# Side-chain swaps in a minibinder against a cytochrome c domain

The surface covered by this 72-residue minibinder belongs to a cytochrome c domain-containing protein from Betaproteobacteria. It consists of two short helical stretches, rich in alanine and valine, and the loops beside them. The binder met it with its first helix and its third and fourth strands. All structures and outcomes below came from computational prediction, and none was confirmed by experiment.

Target sequence: MRIPILLAAALSVGAAHAADPVVGRTKANAACAVCHGPNGMSMVPNAPHLAGQPTIYLVEQLKNYRSGKRPHEVMGVIAKPLTDTEIEDLAAWYSSLQISVQVP

Starting binder: MKFDVRISRDEDENGPFVRIEAVAYSKKNYADAIAFMSKVYSALAEEGYNVAVRLLLDDGTLYVEIRVYKPQ

Modelled complex:
């Protein structure tokens, strides 16, 4: 009697960088949290909450700050050295945060 | 130095606090000052300190202030 072992070849889905929210969190704590909070809840009145914002929006806005398409005296400077990989990781972190809304 | 760090004590409507403040005198140093203060903030928040943050830009000088209040 013989039991065949399932030989499903797991195709590794190549190859592009997969965004990593753990790496994003580490970067956020080191470079972002003083304004945006450790969990994406702003600590200052002139910075937005980031928790739960859509990943595509966060990526686009960080790229726009970096390029100057969205001008801001502080975020333009912060975003300038960010690589595409760092932007993707940051966006994955902040978008992963769960939020709830209470209706008044 | 790329930015100054100042430590002082003061009081506001929430009580006495320690102020930790980074002062970056030109735009080229904002990122370094913010990164330094992000690390300070993250350490304080991880330890459960009661903190408030202020950001002020005045004539090209960036002030990043953390106020650390006494625990309840």

In the starting model, the binder's Met37, Ser38, Tyr41, Val53, Val64 and Ile66 surrounded the target's Val34. Toward one end, binder residues Lys27, Tyr30, Ile34 and Leu57 covered the target's Glu73, Val77 and Ile78. Each new design carried two swaps and was compared with the best design so far.

## Ala35Leu + Val53Leu

With Ala35Leu + Val53Leu, the design ranked far worse than the start. On the binder's helix, Ala35 had only grazed the target's Ala30 and Ala31, while Val53, on the third strand, had packed against the target's Val34, Met43 and Val44. Either larger side chain may have crowded the interface, but no reliable complex emerged to show which.

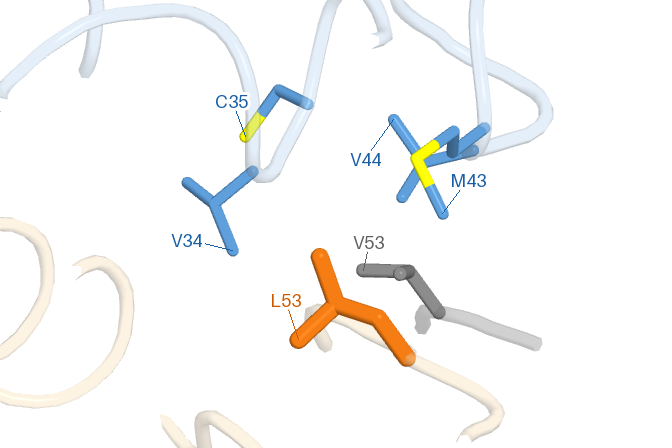
Val53Leu beside the target's Val34, Met43 and Val44, with the old side chain gray, the new one orange and target residues blue. Only one of the repeated predictions is pictured each time, with dashes for its possible hydrogen bonds; the discussion ignores those that don't recur across predictions.

## Val53Leu + Leu62Val

Predicted affinity decreased sharply with Val53Leu + Leu62Val. The binder's Leu62, on the fourth strand, had lightly touched the target's Val74, and valine has less reach. Again the binder could not be placed with confidence. Two such results cast suspicion on leucine at position 53, though neither tested it alone.

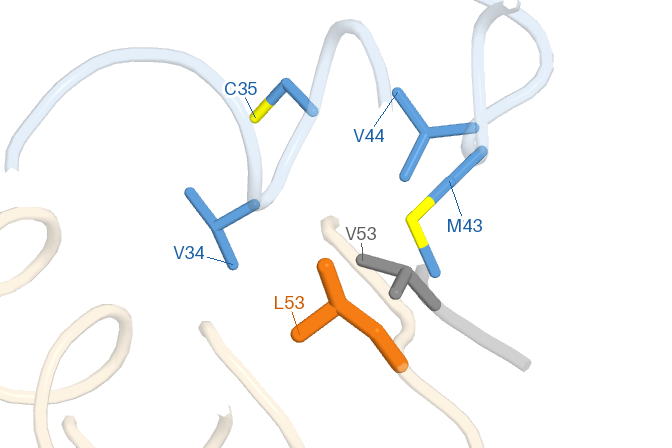
Val53Leu with the target's Val34, Cys35, Met43 and Val44.

## Ala35Ser + Ser38Ile

Ala35Ser + Ser38Ile was expected to be a much weaker binder. The binder's Ser38 had nestled against the target's Ala30, Ala31 and Val34, hydrogen-bonding to the backbone of Cys32 and Val34. Isoleucine adds bulk and has no hydroxyl, so it seems a likelier cause than the small change at position 35. The new pose was too uncertain to check this.

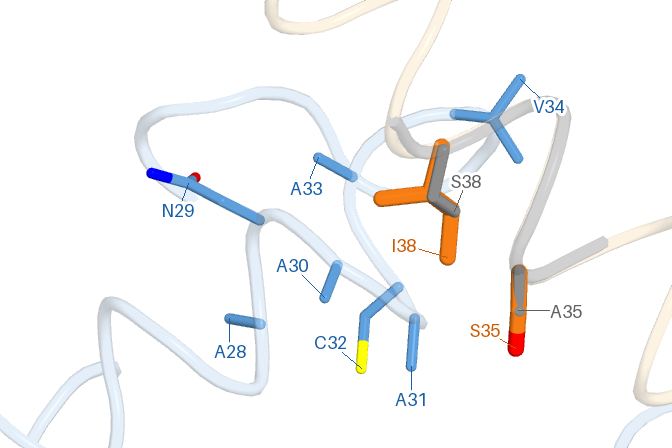
Ser38Ile and Ala35Ser, laid onto the earlier design's pose, with target residues Ala28 to Val34.

## Lys27Asp + Leu55Phe

Lys27Asp + Leu55Phe ranked about level with the start and was not kept. Aspartate on the binder's helix gave up the salt bridge from Lys27 to the target's Glu73 and only brushed Val77. On the third strand, Phe55 retained leucine's contact with the target's Cys35, added Val44 and Asn46, and formed a backbone hydrogen bond to Asn46. Gain and loss may have cancelled, or both may have mattered little.

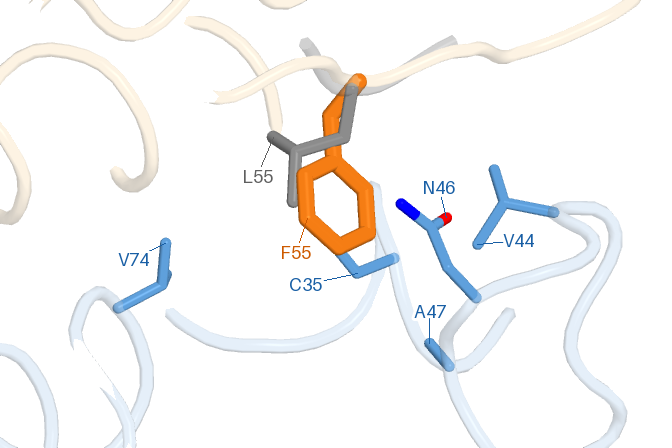
Leu55Phe with the target's Cys35, Val44 and Asn46.

## Ser38Glu + Leu62Lys

The modelled interface deteriorated badly with Ser38Glu + Leu62Lys. No dependable pose was found. Glutamate put a long, charged side chain where the binder's serine had fitted against target backbone, and lysine brought a charge near the target's Val74. Burying an unpaired charge is costly, which could apply at either site.

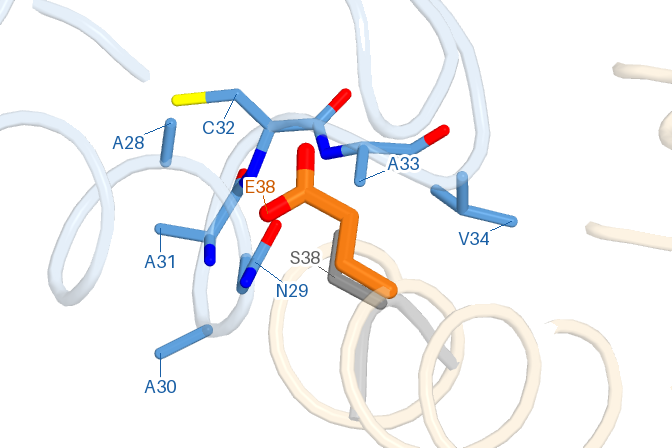
Ser38Glu, laid onto the earlier design's pose, with target residues Ala28 to Val34.

## Tyr30His + Leu55Arg

Tyr30His + Leu55Arg ranked far below the start. The binder's Tyr30 had rested on the target's Val77, and its Leu55 on the target's Cys35. Both replacements are more polar and plausibly suited these nonpolar partners less well, although the prediction settled on no clear arrangement.

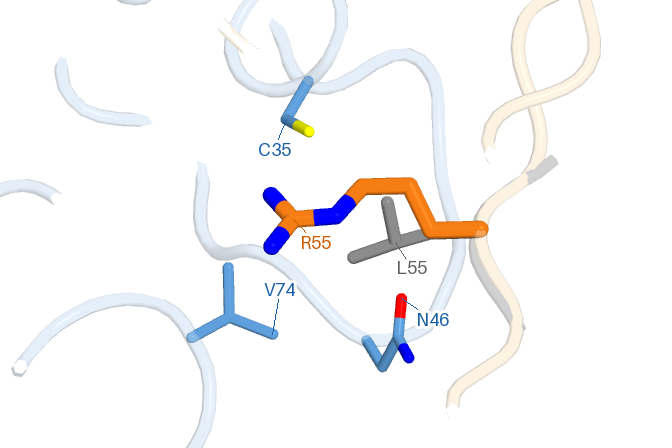
Leu55Arg, laid onto the earlier design's pose, near the target's Cys35, Asn46 and Val74.

## Met37Phe + Val53Ile

Predicted affinity decreased with Met37Phe + Val53Ile. Both binder positions had packed on the target's Val34. A rigid ring in place of flexible methionine, and an extra carbon at position 53, may have left too little room for it. Without a trustworthy pose, this remained an inference.

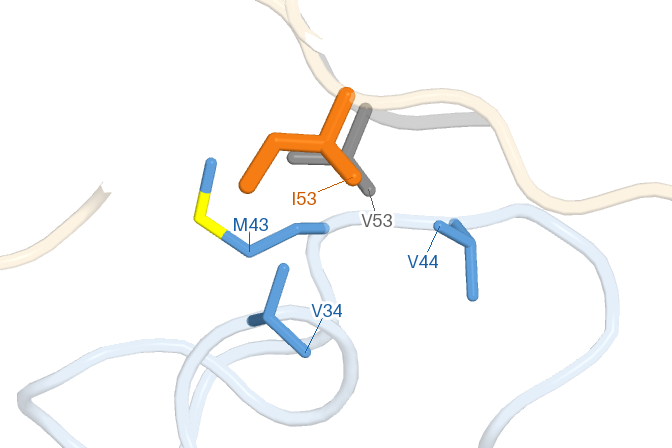
Val53Ile with the target's Val34, Met43 and Val44.

## Ala33Met + Lys39Arg

With Ala33Met + Lys39Arg, the modelled interface improved greatly, and this became the best design so far. Arg39 packed on the target's Ala30 as lysine had, and binder position 33 had no steady target contact before or after. Elsewhere, the binder's Ser38 gained a hydrogen bond to the backbone of the target's Ala33, its Leu62 settled onto the target's Val74, and its Leu55 eased away from the target's Cys35.

The swapped residues' own contacts did not explain the gain. Methionine may have helped seat the binder's helix from within the fold.

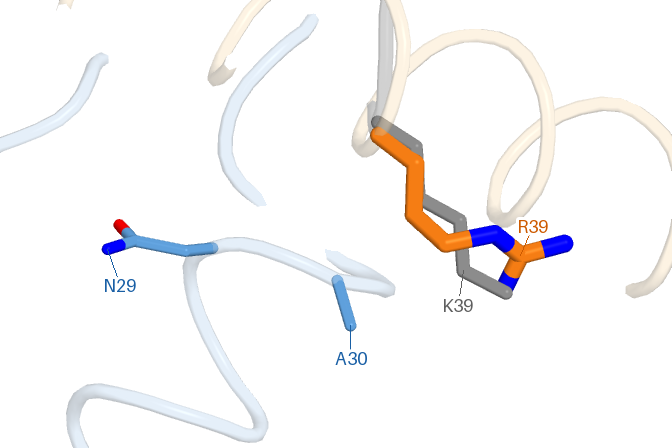
Lys39Arg beside the target's Asn29 and Ala30.

## Arg39Tyr + Leu57Ser

Arg39Tyr + Leu57Ser was expected to bind much more weakly than the best design so far. Tyr39 left the target's Ala30 and merely skimmed Asn29. On the third strand, Ser57 traded leucine's packing on the target's Glu73 for a hydrogen bond, and the binder's Tyr30 also bonded to that glutamate. Meanwhile, the binder lost its Lys27 salt bridge and the Ser38 bonds to the target's Cys32 and Ala33. The new polar contacts apparently could not make up for these losses.

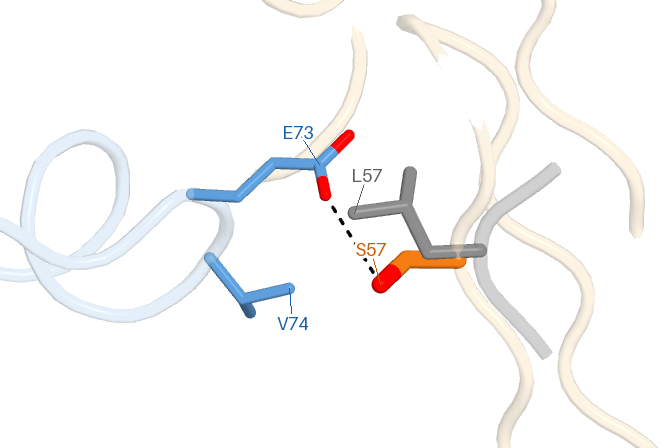
Leu57Ser with the target's Glu73 and Val74.

## Arg39Ile + Ile66Gln

A large decrease in predicted affinity followed Arg39Ile + Ile66Gln. Ile39 still touched the target's Ala30, but Gln66, on the fourth strand, moved from the target's Val34 to Met43. Despite some new packing elsewhere, the binder lost its salt bridge, the contact of Met37 with the target's Val34, and the bond from Ser38 to the target's Cys32. A polar amide may have disturbed the nonpolar enclosure around that valine.

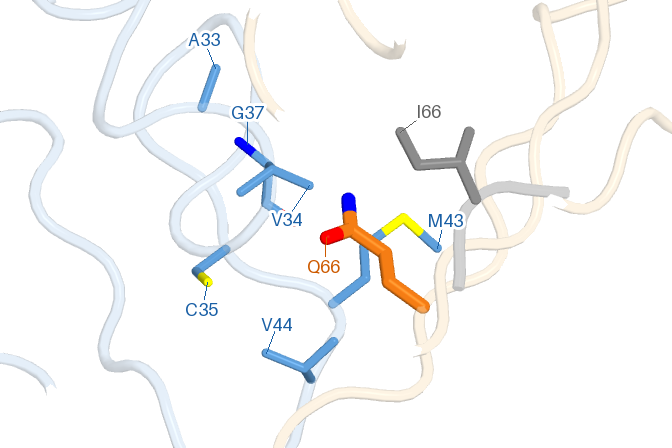
Ile66Gln with the target's Val34, Met43 and Val44, the old binder laid onto the new pose.

## Ala35Leu + Arg54Lys

Ala35Leu + Arg54Lys ranked much worse. Leu35 packed on the target's Ala31, while binder position 54 remained in only faint contact with the target's Val44. The binder's Met37 came off the target's Val34, and its Ser38 lost the bonds to the target's Cys32 and Ala33. Leucine probably propped the helix away from the surface, which would also fit its earlier appearance.

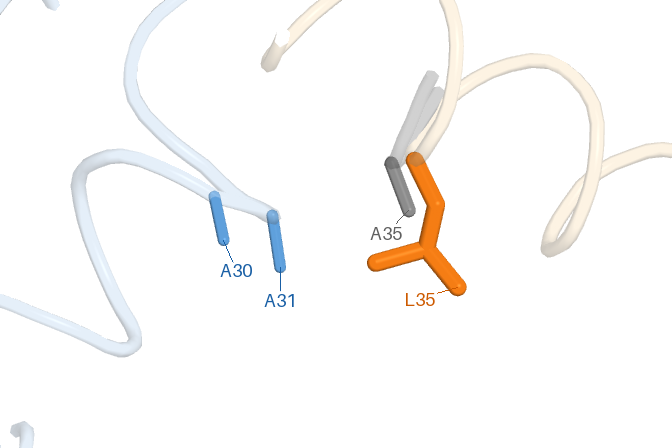
Ala35Leu facing the target's Ala30 and Ala31.

## Tyr41Phe + Leu55Ala

Tyr41Phe + Leu55Ala was expected to be a stronger binder and became the best design so far, carrying Met33 and Arg39 forward. On the binder's helix, Phe41 kept tyrosine's contacts with the target's Ala33, Val34, Pro38 and Met43 and also reached Gly37. Leu55 had by then only grazed the target's Cys35 and Val44, and alanine kept the light touch on Val44. Removing the hydroxyl may have suited this nonpolar patch, but the two swaps' contributions could not be separated.

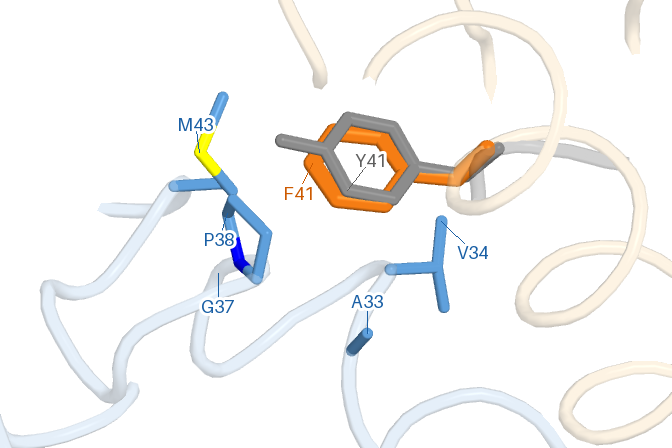
Tyr41Phe against the target's Ala33, Val34, Gly37, Pro38 and Met43.

## Phe41Lys + Leu57Phe

The modelled interface deteriorated markedly with Phe41Lys + Leu57Phe. Lys41 made no lasting target contact, abandoning the whole patch that the ring had covered. Phe57 added the target's Val74 to its contact with Glu73, but the binder's salt bridge disappeared, as did packing by its Met37 and some by its Ser38. Losing the broad aromatic face was the most likely cause.

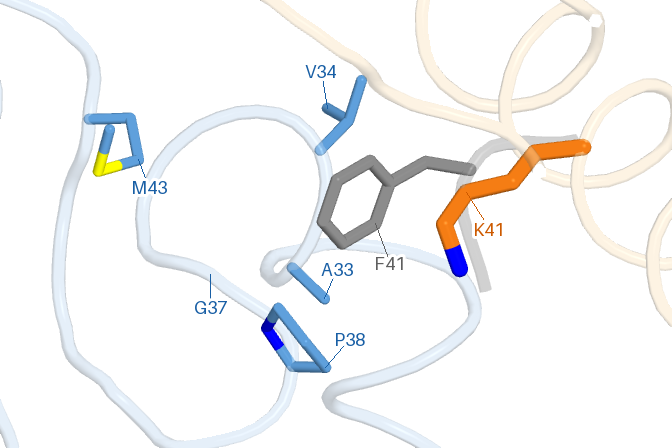
Phe41Lys with the target's Ala33, Val34, Gly37, Pro38 and Met43.

## Phe41Tyr + Val53Met

Phe41Tyr + Val53Met ranked far worse. The binder had no well-defined position on the target. Tyrosine at binder position 41 had been compatible with earlier poses, so the long methionine, placed where valine had fitted among the target's Val34, Met43 and Val44, was the stronger suspect.

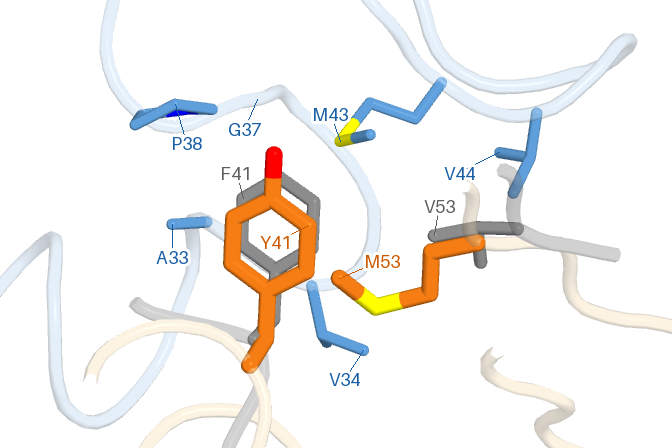
Phe41Tyr and Val53Met with the target's Val34, Pro38, Met43 and Val44.

## Glu46Asp + Val53Thr

With Glu46Asp + Val53Thr, predicted affinity decreased. Binder position 46 had no regular target contact in either form. Thr53 hydrogen-bonded to the backbone of the target's Val34 and still packed on Val34 and Met43, but let go of Val44. The binder's Ala55 and Val64 gained packing, while its Ile34 lost the target's Val34. Threonine is nearly valine's shape, so the result suggests that nonpolar character mattered here as well as size.

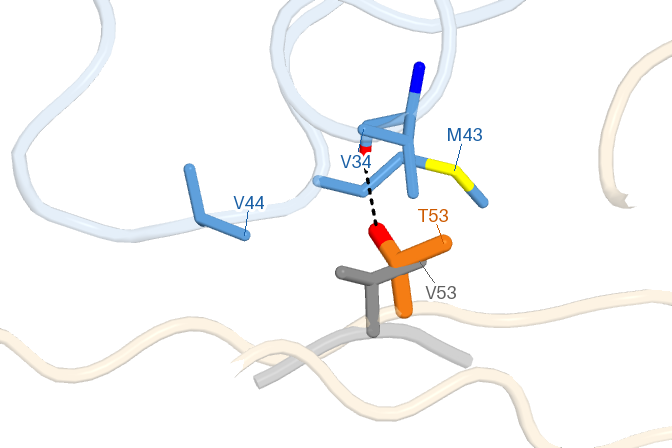
Val53Thr with the target's Val34, Met43 and Val44.

## Phe41Tyr + Val53Ile

Phe41Tyr + Val53Ile was expected to be a far weaker binder. Tyr41 touched the same target residues as phenylalanine, but Ile53 lost the target's Val44, and the binder's Ile34 slipped off the target's Val34. These modest changes did not fully explain so large a drop, though every replacement of Val53 had now come in a poorer design.

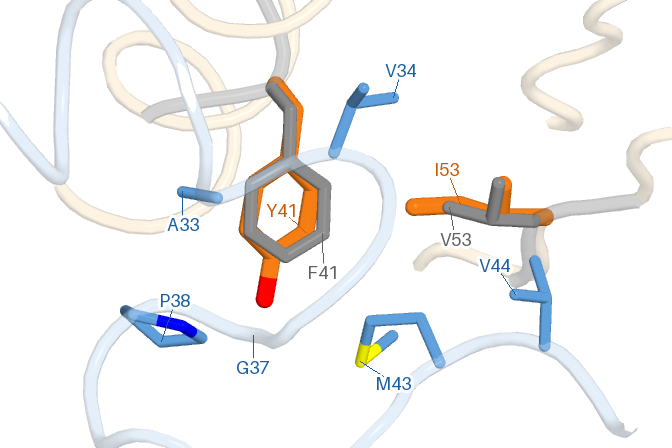
Phe41Tyr and Val53Ile with the target's Val34, Pro38, Met43 and Val44.

## Lys28Asp + Arg39Lys

Predicted affinity was essentially unchanged by Lys28Asp + Arg39Lys, and the pair was not adopted. Binder position 28 stayed clear of the target, and Lys39 packed on the target's Ala30 just as arginine had. This hinted that the earlier large gain owed more to the binder's Met33 than to Arg39, although the accompanying swap prevented a clean test.

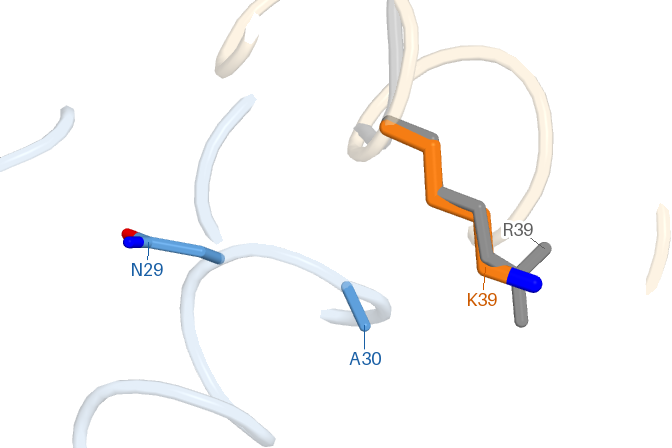
Arg39Lys beside the target's Asn29 and Ala30.

## Ala31Met + Ile34Met

Ala31Met + Ile34Met ranked far below the best design so far. On the binder's helix, Met31 turned alanine's slight contacts into packing on the target's Val77, Ile78 and Pro81. The binder's Met34 kept Ile78 but lost the target's Val34. The salt bridge, the Met37 packing and the bond from Ser38 to the target's Cys32 also vanished. Added bulk at this end may have levered the helix off its central contacts.

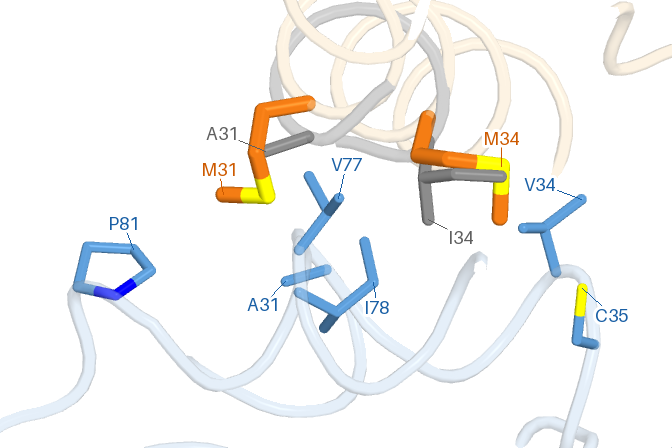
Ile34Met and Ala31Met with the target's Val34, Val77, Ile78 and Pro81.

## Tyr30Asp + Leu62Val

The modelled interface deteriorated severely with Tyr30Asp + Leu62Val. The binder's Tyr30 had covered the target's Val74 and Val77, with its Leu62 also on Val74. Both swaps removed nonpolar surface, and aspartate put a negative charge near the target's Glu73. Either effect could have contributed, but no credible pose was available to tell.

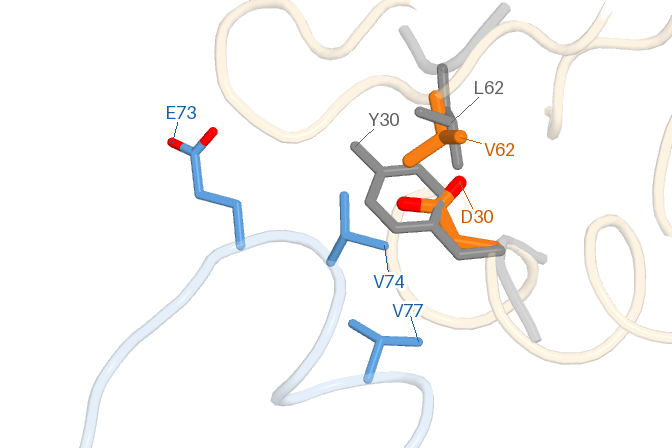
Tyr30Asp and Leu62Val with the target's Glu73, Val74 and Val77.

## What this target wants from a binder

The best design overall combined Ala33Met + Lys39Arg + Tyr41Phe + Leu55Ala. It ranked far better than the start, and its interface was predicted with confidence.

Final binder: MKFDVRISRDEDENGPFVRIEAVAYSKKNYADMIAFMSRVFSALAEEGYNVAVRALLDDGTLYVEIRVYKPQ

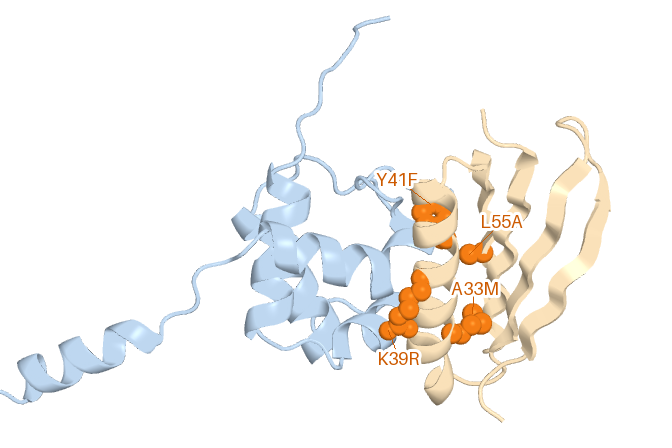
The final complex, with the target pale blue, the binder pale orange and side chains that differ from the start as orange spheres.

The predictions favor a close, nonpolar enclosure of the target's Val34 by the binder's Ile34, Met37, Phe41, Val53 and Ile66. Position 41 appears to need an aromatic ring, and position 53 a compact valine. Beside them, a small hydroxyl-bearing residue at binder position 38 bonds to the target's backbone, as does Ser42, which was never varied.

At the other end, the models favor the binder's Tyr30 and Leu62 over the target's Val74 and Val77, with Leu57 and Lys27 beside the target's Glu73, though one design lost the salt bridge without a net penalty. They also favor keeping Met33 in the binder, lysine or arginine at position 39, and alanine at 55, where phenylalanine was tolerated too.

Since all swaps came in pairs, these preferences are provisional. The predictions argue against bulk at binder positions 31, 35, 38 and 53, against polar or charged groups on the nonpolar patches, and against new contacts at the rim that cost the close fit around the target's Val34.